Target, a VOC domain-containing protein (possibly a single domain of it): MKLNQVTVSVTDYGAAVDFYTRLGLRQIVDAPPRYARFETPSGETFSIHLADEVGSSTTVYFEVEDVDAFVAALDLPLAEAPADQDWLWREARLADPSGNIVCIYHAGDNRRFPPWRIGD

Starting binder, a nanobody of 119 residues: QVQLVESGGGLVQAGGSLRLSCAASGSSSKSYYMGWYRQAPGKQRELVAAIGANGKTDYADSVKGRFTISRDNAKNTVYLQMNSLKPGDTAVYYCNLLALGGFGYKFYWGQGTQVTVSS

This is the structural model for those sequences.
Amino acid sequence: MKLNQVTVSVTDYGAAVDFYTRLGLRQIVDAPPRYARFETPSGETFSIHLADEVGSSTTVYFEVEDVDAFVAALDLPLAEAPADQDWLWREARLADPSGNIVCIYHAGDNRRFPPWRIGD
Amino acid sequence: QVQLVESGGGLVQAGGSLRLSCAASGSSSKSYYMGWYRQAPGKQRELVAAIGANGKTDYADSVKGRFTISRDNAKNTVYLQMNSLKPGDTAVYYCNLLALGGFGYKFYWGQGTQVTVSS
């Protein structure tokens, strides 16, 4: 089983396409005004669809090697600047034009194998 | 509880200028992200400008070079300077704030201020 595709709702198709392209995703499907799909450099897919509202509290996470360098190279406002978290991840956050929260992070082995991982 | 109060809207001739203000109360988060949106009759609400905790800004293509967003952190206030106004800028302008709420991050919205640009 792979979790390798996420869809978020957007309220402004053109603004959303611009945002995710500037975030570094490559657009692979363009079906304006309602749908676009993007891919990451590693081949996961992410899509947007036009809706009247953004009603989800879901945060989408994109892992990068160096959070500070990545967001410093972005010409985008951050909702949260890079910071180390008590769960041993380094994180920064953005809001897309529709209000979806996107987290840029680095966790390394702590993504799957934190010191408090359940199991023997 | 976060509350947002917009001011500075009104009627202006094409080519004129307005400065919108939005004062936020009840927020002290350093994840402070503020923006301006607008909604014209019969249209979807659209992002006009945003300013992030890192001080970087972003603008809709239709307002680049004419509008400037800025923030005074001491007053917890965001501003939108609107120059070279066009009839197409006529809309209700809303400020917003992204802050941690009871169920995660949430946008908080002002009541809106009307901007009308006559030719």

The site centers on a target loop running from Leu74 to Ala81, with Arg93, Ala95, Pro97, Gly99 and Ile101 nearby and Arg22 on a helix. The nanobody meets it with all three CDR loops and part of its framework. Residues are numbered sequentially along each chain, not by an antibody scheme.

All structures and effects on binding described here are computed, not measured in a laboratory. Each mutant is compared with the parent sequence, the best design so far, and its edits are kept only if it comes out ahead.

## Mutant 1: A53V

Ala53, in the binder's CDR2, forms a backbone-to-backbone hydrogen bond with the target's Leu78. Replacing it with valine is expected to hurt. The mutant cannot be placed reliably on the target, so the cause is unclear, particularly as valine retains the same backbone groups.

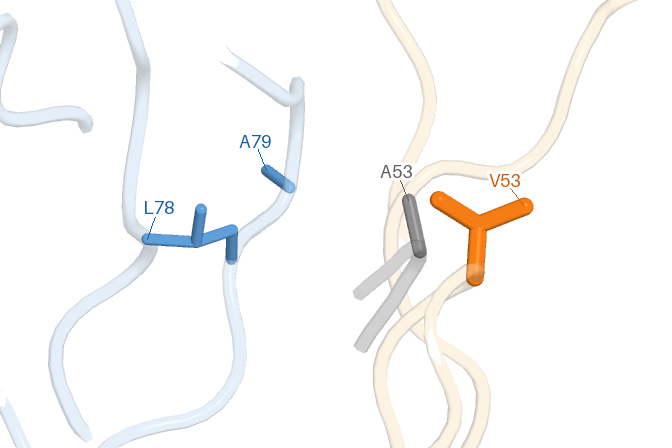
A53V overlaid on the parent's pose near Leu78 and Ala79, with the old side chain gray, the new one orange and target residues blue. The close-ups each come from a single predicted structure, whose polar contacts are dashed; the text goes by what most predictions agree on, which may be fewer bonds.

## Mutant 2: N54Y

The binder's Asn54 hydrogen-bonds to the backbone of the target's Leu76 and Leu78 and rests against Pro77 and Leu78. With tyrosine here, the predicted effect is negative. No dependable pose emerges; a large ring probably cannot reproduce the bonds of a short amide.

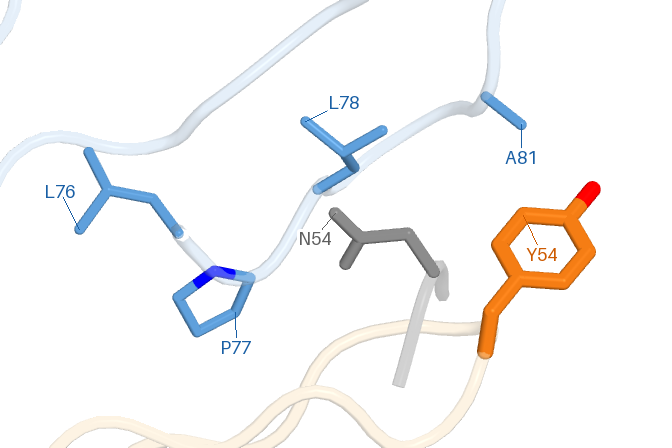
N54Y with the target's Leu76, Pro77, Leu78 and Ala81.

## Mutant 3: Y32F

Tyr32 in CDR1 only grazes the target's Ala79, and the edit removes its hydroxyl. The mutant comes out behind in the prediction. Its placement is uncertain, and so slight an original contact does not explain the loss.

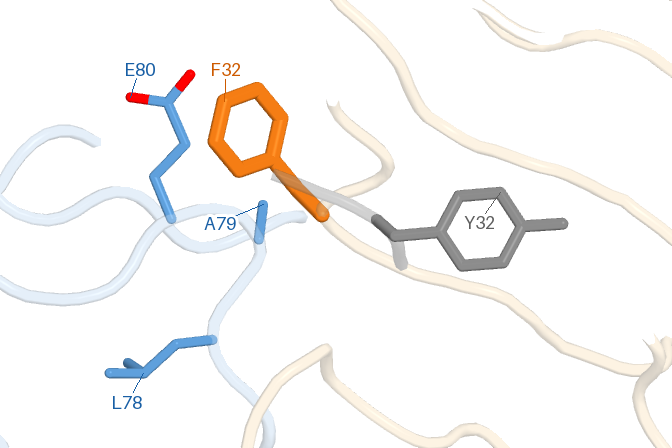
Y32F overlaid on the parent's pose near the target's Leu78, Ala79 and Glu80.

## Mutant 4: S31R

Ser31 in CDR1 lies against the target's Glu80. Arginine in its place is expected to help, and S31R enters the parent sequence. Although a salt bridge might seem likely, Arg31 makes no lasting target contact, and the binder's Lys56 stops touching the target's Asp75. The contacts do not account for the gain.

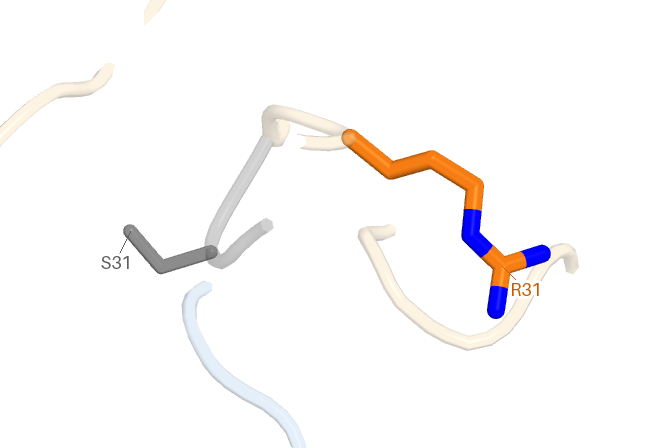
S31R with the old binder overlaid on the new pose and no target residue close enough to draw.

## Mutant 5: N54D

Aspartate replaces the binder's Asn54, which bonds to the target backbone at Leu76 and Leu78. The predicted effect is strongly negative, and no reliable pose is found. Aspartate has nearly the same shape but cannot donate a side-chain hydrogen bond, suggesting that the amide serves as a donor to backbone carbonyls.

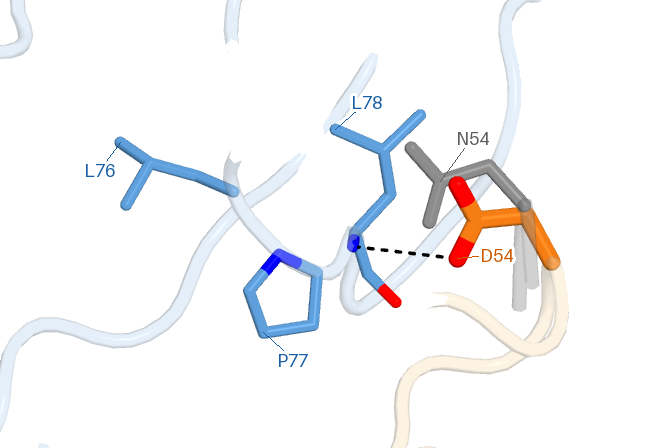
N54D with the target's Leu76, Pro77 and Leu78.

## Mutant 6: I51M/N54E

Two CDR2 residues change: Ile51, which brushes the target's Pro77, and Asn54, with its bonds to Leu76 and Leu78. This mutant falls far behind in the prediction and has no well-defined pose. Glutamate also lacks a side-chain donor, but the methionine may share responsibility.

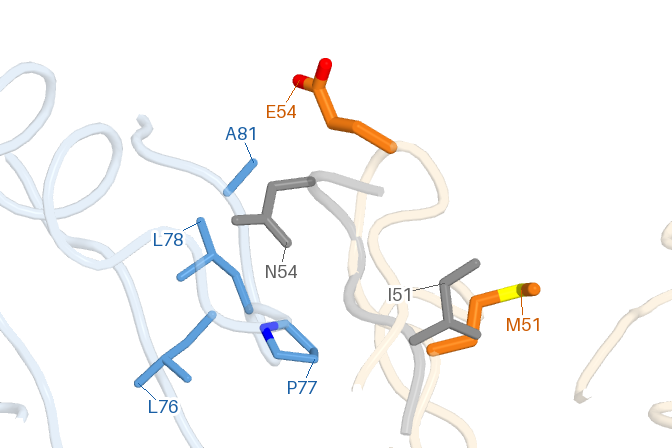
I51M/N54E with the target's Leu76, Pro77, Leu78 and Ala81.

## Mutant 7: A50S

The binder's Ala50 makes marginal contact with the target's Pro77. Adding a hydroxyl is expected to hurt considerably. With the pose unresolved, one can only infer that this spot beside the proline ring suits a small, nonpolar group.

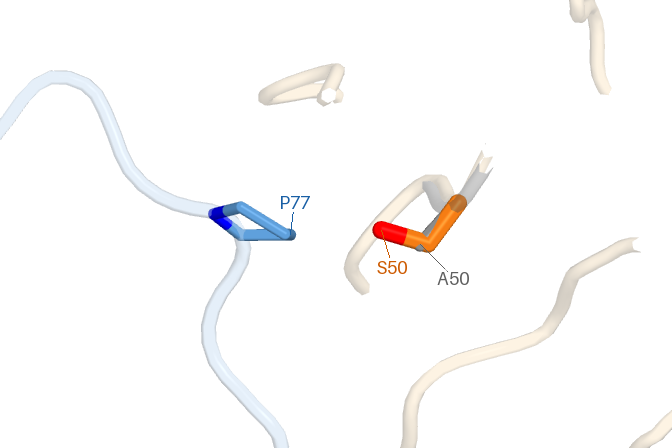
A50S overlaid on the parent's pose beside the target's Pro77.

## Mutant 8: Y105N

Tyr105 in CDR3 hydrogen-bonds to the target's Glu80 and presses against Glu80, Arg93 and Ile101. The asparagine mutant comes out ahead in the prediction and becomes the parent sequence. Asn105 touches only Ile101, but the binder's Leu100 now meets the target's Ala79, Glu80 and Arg93. Removing the ring probably gives this leucine room to settle.

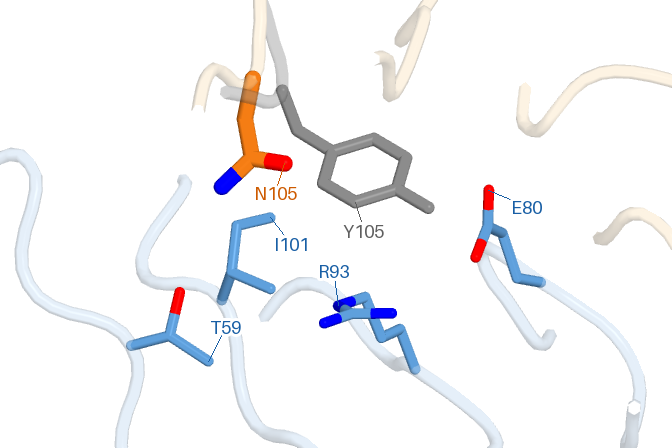
Y105N with the target's Thr59, Glu80, Arg93 and Ile101.

## Mutant 9: A53V

Valine again replaces the binder's Ala53, backbone partner of the target's Leu78, now in a parent carrying S31R and Y105N. The predicted effect is positive, and the edit is kept. Val53 preserves the hydrogen bond and adds packing along Leu78, Ala79, Glu80 and Ala81, which apparently outweighs a lost salt bridge between the binder's Lys30 and the target's Glu80. The contrast with mutant 1 suggests that an edit's value depends on the surrounding sequence.

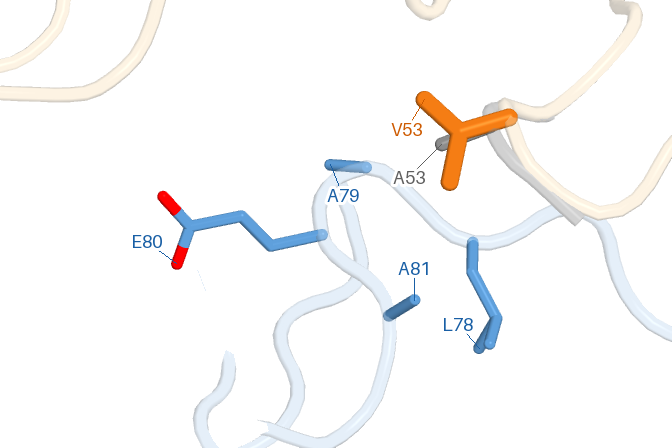
A53V with the target's Leu78, Ala79, Glu80 and Ala81.

## Mutant 10: G52T

Gly52 in CDR2 lightly touches the target's Pro77 and Leu78. Threonine puts the mutant far behind in the prediction, without a trustworthy pose. There may be no room for a side chain where the two loops approach each other.

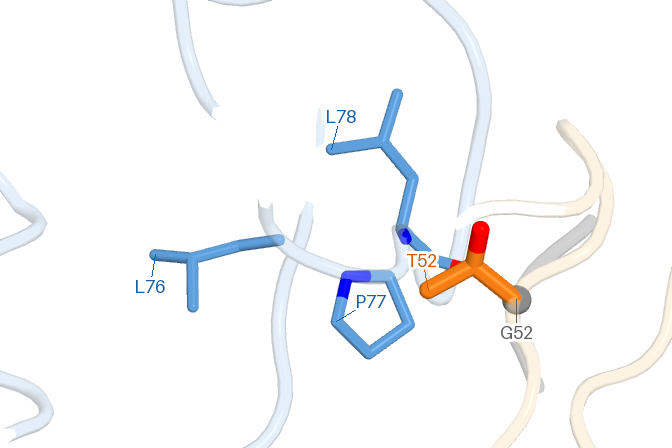
G52T overlaid on the parent's pose near the target's Leu76, Pro77 and Leu78.

## Mutant 11: Y33I

The binder's Tyr33 covers the target's Pro77, Ala79 and Ala95. Isoleucine is expected to hurt greatly. It keeps Ala79 and Ala95 but trades Pro77 for Leu78, while the binder's Val53 and Leu100 lose the target's Ala81 and Glu80, respectively. The binder's Arg31 gains a salt bridge to Glu80 but also nears the target's like-charged Arg93. A flat aromatic ring probably fits the proline better than a branched chain does.

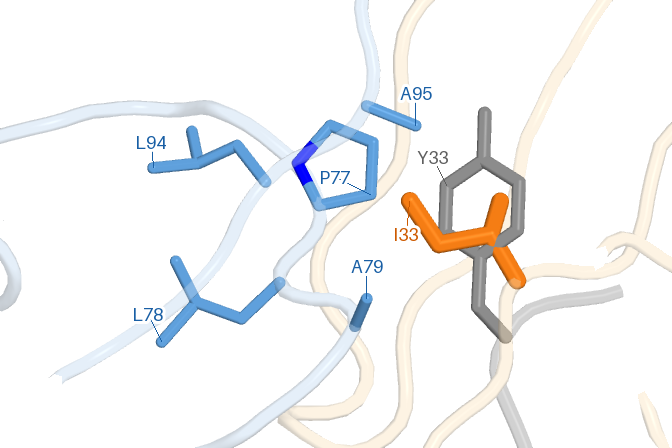
Y33I with the target's Pro77, Leu78, Ala79, Leu94 and Ala95.

## Mutant 12: F103Q/F107Y

In CDR3, Phe103 has no persistent target contact, while Phe107 rests on the target's Gly99. Together the edits are expected to help, and both join the parent sequence. Gln103 likewise makes no stable contact, whereas Tyr107 keeps the packing and adds a hydrogen bond to the Gly99 backbone. The binder's Lys56 also gains contact with the target's Leu76. The new hydroxyl is a plausible cause, though neither edit is tested alone.

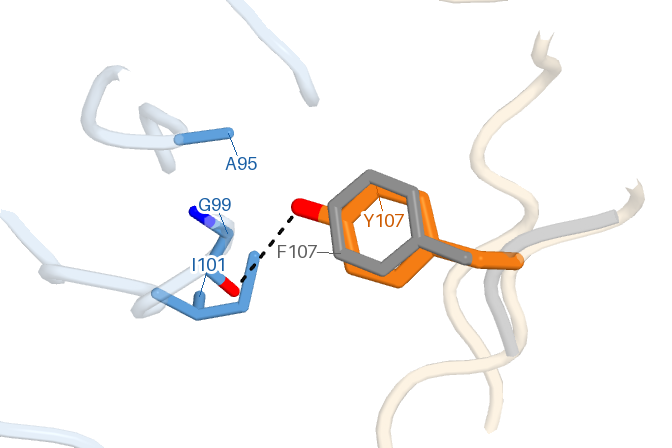
F107Y with the target's Ala95, Gly99 and Ile101.

## Mutant 13: G52S

Serine replaces the binder's Gly52, which skims the target's Pro77 and Leu78. The predicted effect is sharply negative, and the placement is unreliable. As with threonine, the side chain may crowd the target or disfavor a backbone shape that glycine allows.

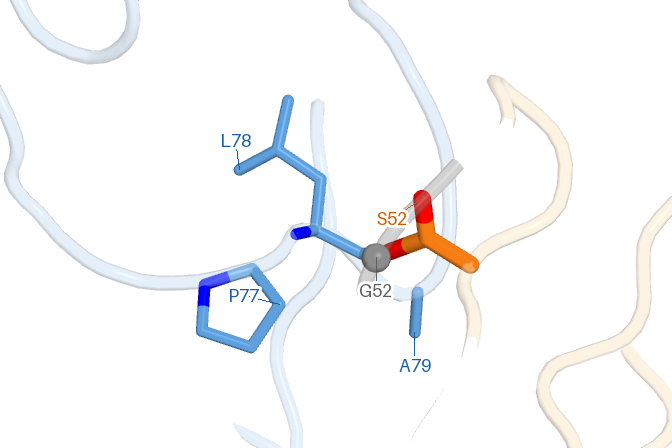
G52S with the target's Pro77, Leu78 and Ala79.

## Mutant 14: L98Y

Leu98 in CDR3 sits against the target's Ile101. The tyrosine mutant comes out far behind in the prediction. Tyr98 instead contacts Ala95 and Gly99, bonding to the latter's backbone, and the binder's Arg31 pairs with the target's Glu80 while nearing Arg93. However, the framework loses hydrogen bonds to the target backbone, from Tyr37 to Pro97 and from Gln44 to Ala51 and Asp52. The larger ring may unseat the framework.

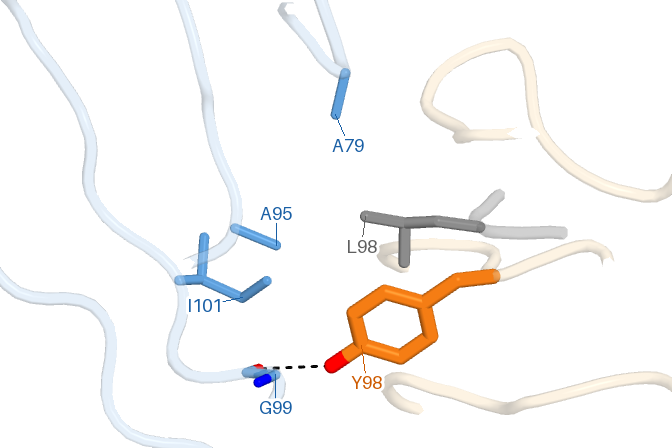
L98Y with the target's Ala79, Ala95, Gly99 and Ile101.

## Mutant 15: N54L/K56I

The binder's Asn54 bonds to the target backbone at Leu76 and Leu78, and its Lys56 does so at Ala72 and Leu74 while touching Asp75 and Leu76. Making both hydrophobic is expected to hurt. Leu54 touches Ala81 and Ile56 lies along Asp75, Leu76 and Pro77, but those hydrogen bonds vanish, as does the hold of the binder's Gln44 on the target's Ala51 and Asp52. Nonpolar packing seems a poor substitute for donors, although the two edits cannot be separated.

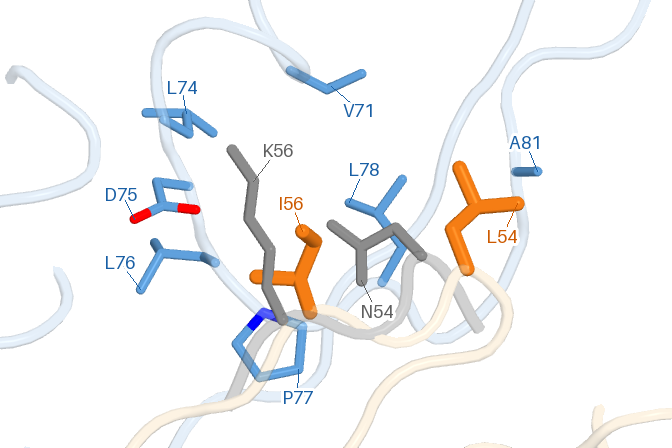
N54L/K56I with the target's Val71, Leu74 through Leu78, and Ala81.

## Mutant 16: L98V

The edit shortens the binder's Leu98, which contacts the target's Ile101. Its predicted effect is negative. Val98 has no consistent target contact, and the binder's Gln44 loses its bonds to the target's Ala51 and Asp52. Valine appears too short to reach Ile101, whereas tyrosine appears too bulky.

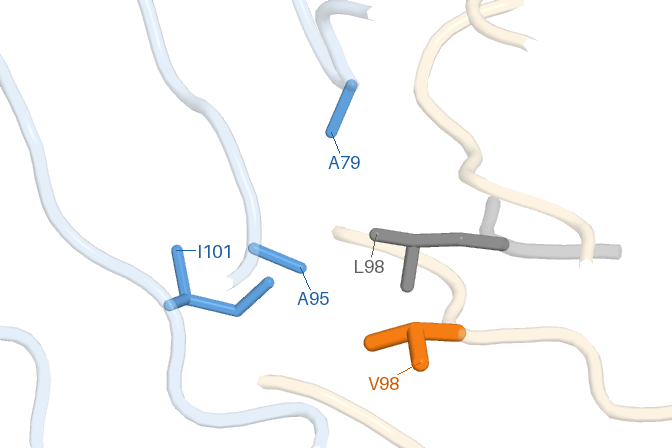
L98V with the target's Ala79, Ala95 and Ile101.

## Mutant 17: A50M/D58R

The binder's Ala50 grazes the target's Pro77, while its Asp58 touches Pro77 and forms a salt bridge with Arg22, close to the like-charged Asp18. The pair of edits is expected to hurt severely. The pose shifts: Met50 still only brushes Pro77, and Arg58 lies against Pro97 with no salt bridge. The binder's Tyr37 and Gln44 lose their hydrogen bonds, and its Arg31 pairs with the target's Glu80 near Arg93. Charge reversal opposite Arg22 is a likely cause, but methionine's bulk may contribute.

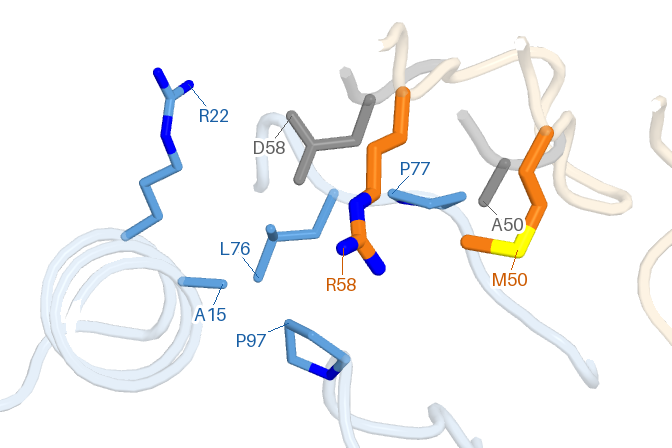
A50M/D58R with the target's Ala15, Arg22, Leu76, Pro77 and Pro97.

## Mutant 18: V53M

The binder's Val53 bonds to the backbone of the target's Leu78 and lies along Leu78 through Ala81. With methionine, the mutant drops far behind in the prediction. Met53 retains all these contacts, and only a bond from the binder's Gln44 to the target's Ala51 disappears. The contacts hardly explain so large a loss; a compact, less flexible side chain may simply fit better.

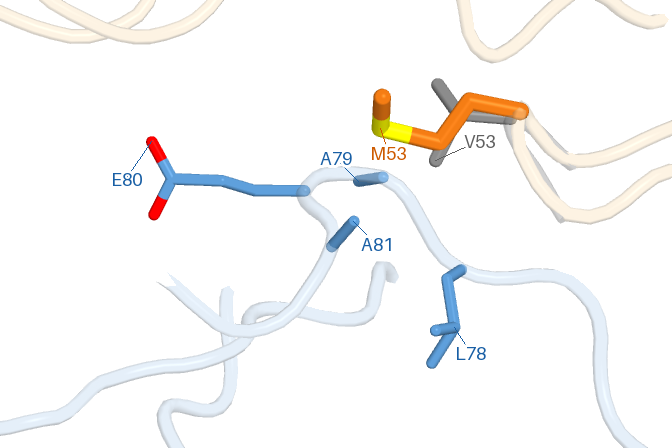
V53M with the target's Leu78, Ala79, Glu80 and Ala81.

## What the target wants

The best design is mutant 12, which carries S31R/A53V/F103Q/Y105N/F107Y. It comes out far ahead of the start in the prediction, with a confidently modelled interface.

Its sequence is: QVQLVESGGGLVQAGGSLRLSCAASGSSSKRYYMGWYRQAPGKQRELVAAIGVNGKTDYADSVKGRFTISRDNAKNTVYLQMNSLKPGDTAVYYCNLLALGGQGNKYYWGQGTQVTVSS

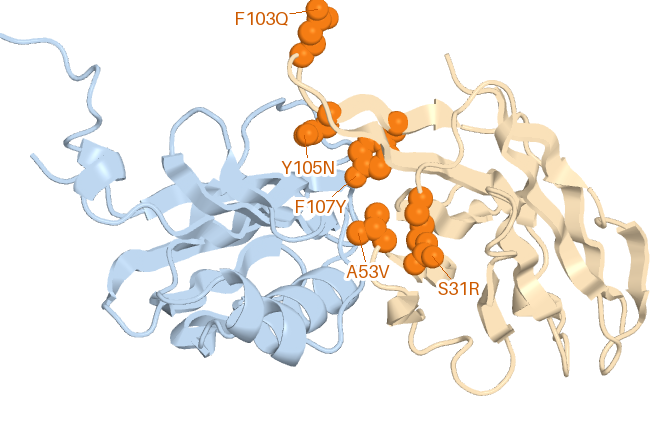
The whole final complex, with the target pale blue, the binder pale orange and the side chains that differ from the start as orange spheres.

The predictions favor a binder that reaches the target's exposed backbone. CDR2 carries much of this interface, with donors at Asn54 and Lys56, the backbone of Val53 paired with the target's Leu78, and acidic Asp58 facing the target's Arg22. The binder's Tyr37, Gln44 and Tyr107 add further hydrogen bonds to the target backbone.

For packing, they favor an aromatic ring at binder position 33 over the target's Pro77, and leucine at 98 against the target's Ile101. A smaller residue at 105 appears to make room for the binder's Leu100, after which valine suits 53. The binder's Ala50 and Gly52 are best left small, while Tyr32 and Arg31 are favored for reasons the contacts leave open.

The predictions argue against acidic or bulky residues at binder position 54, side chains at 52, methionine at 53 and, less certainly, a positive charge at 58. They also discourage pursuing an isolated new contact, such as a salt bridge to the target's Glu80, at the cost of existing packing and backbone hydrogen bonds.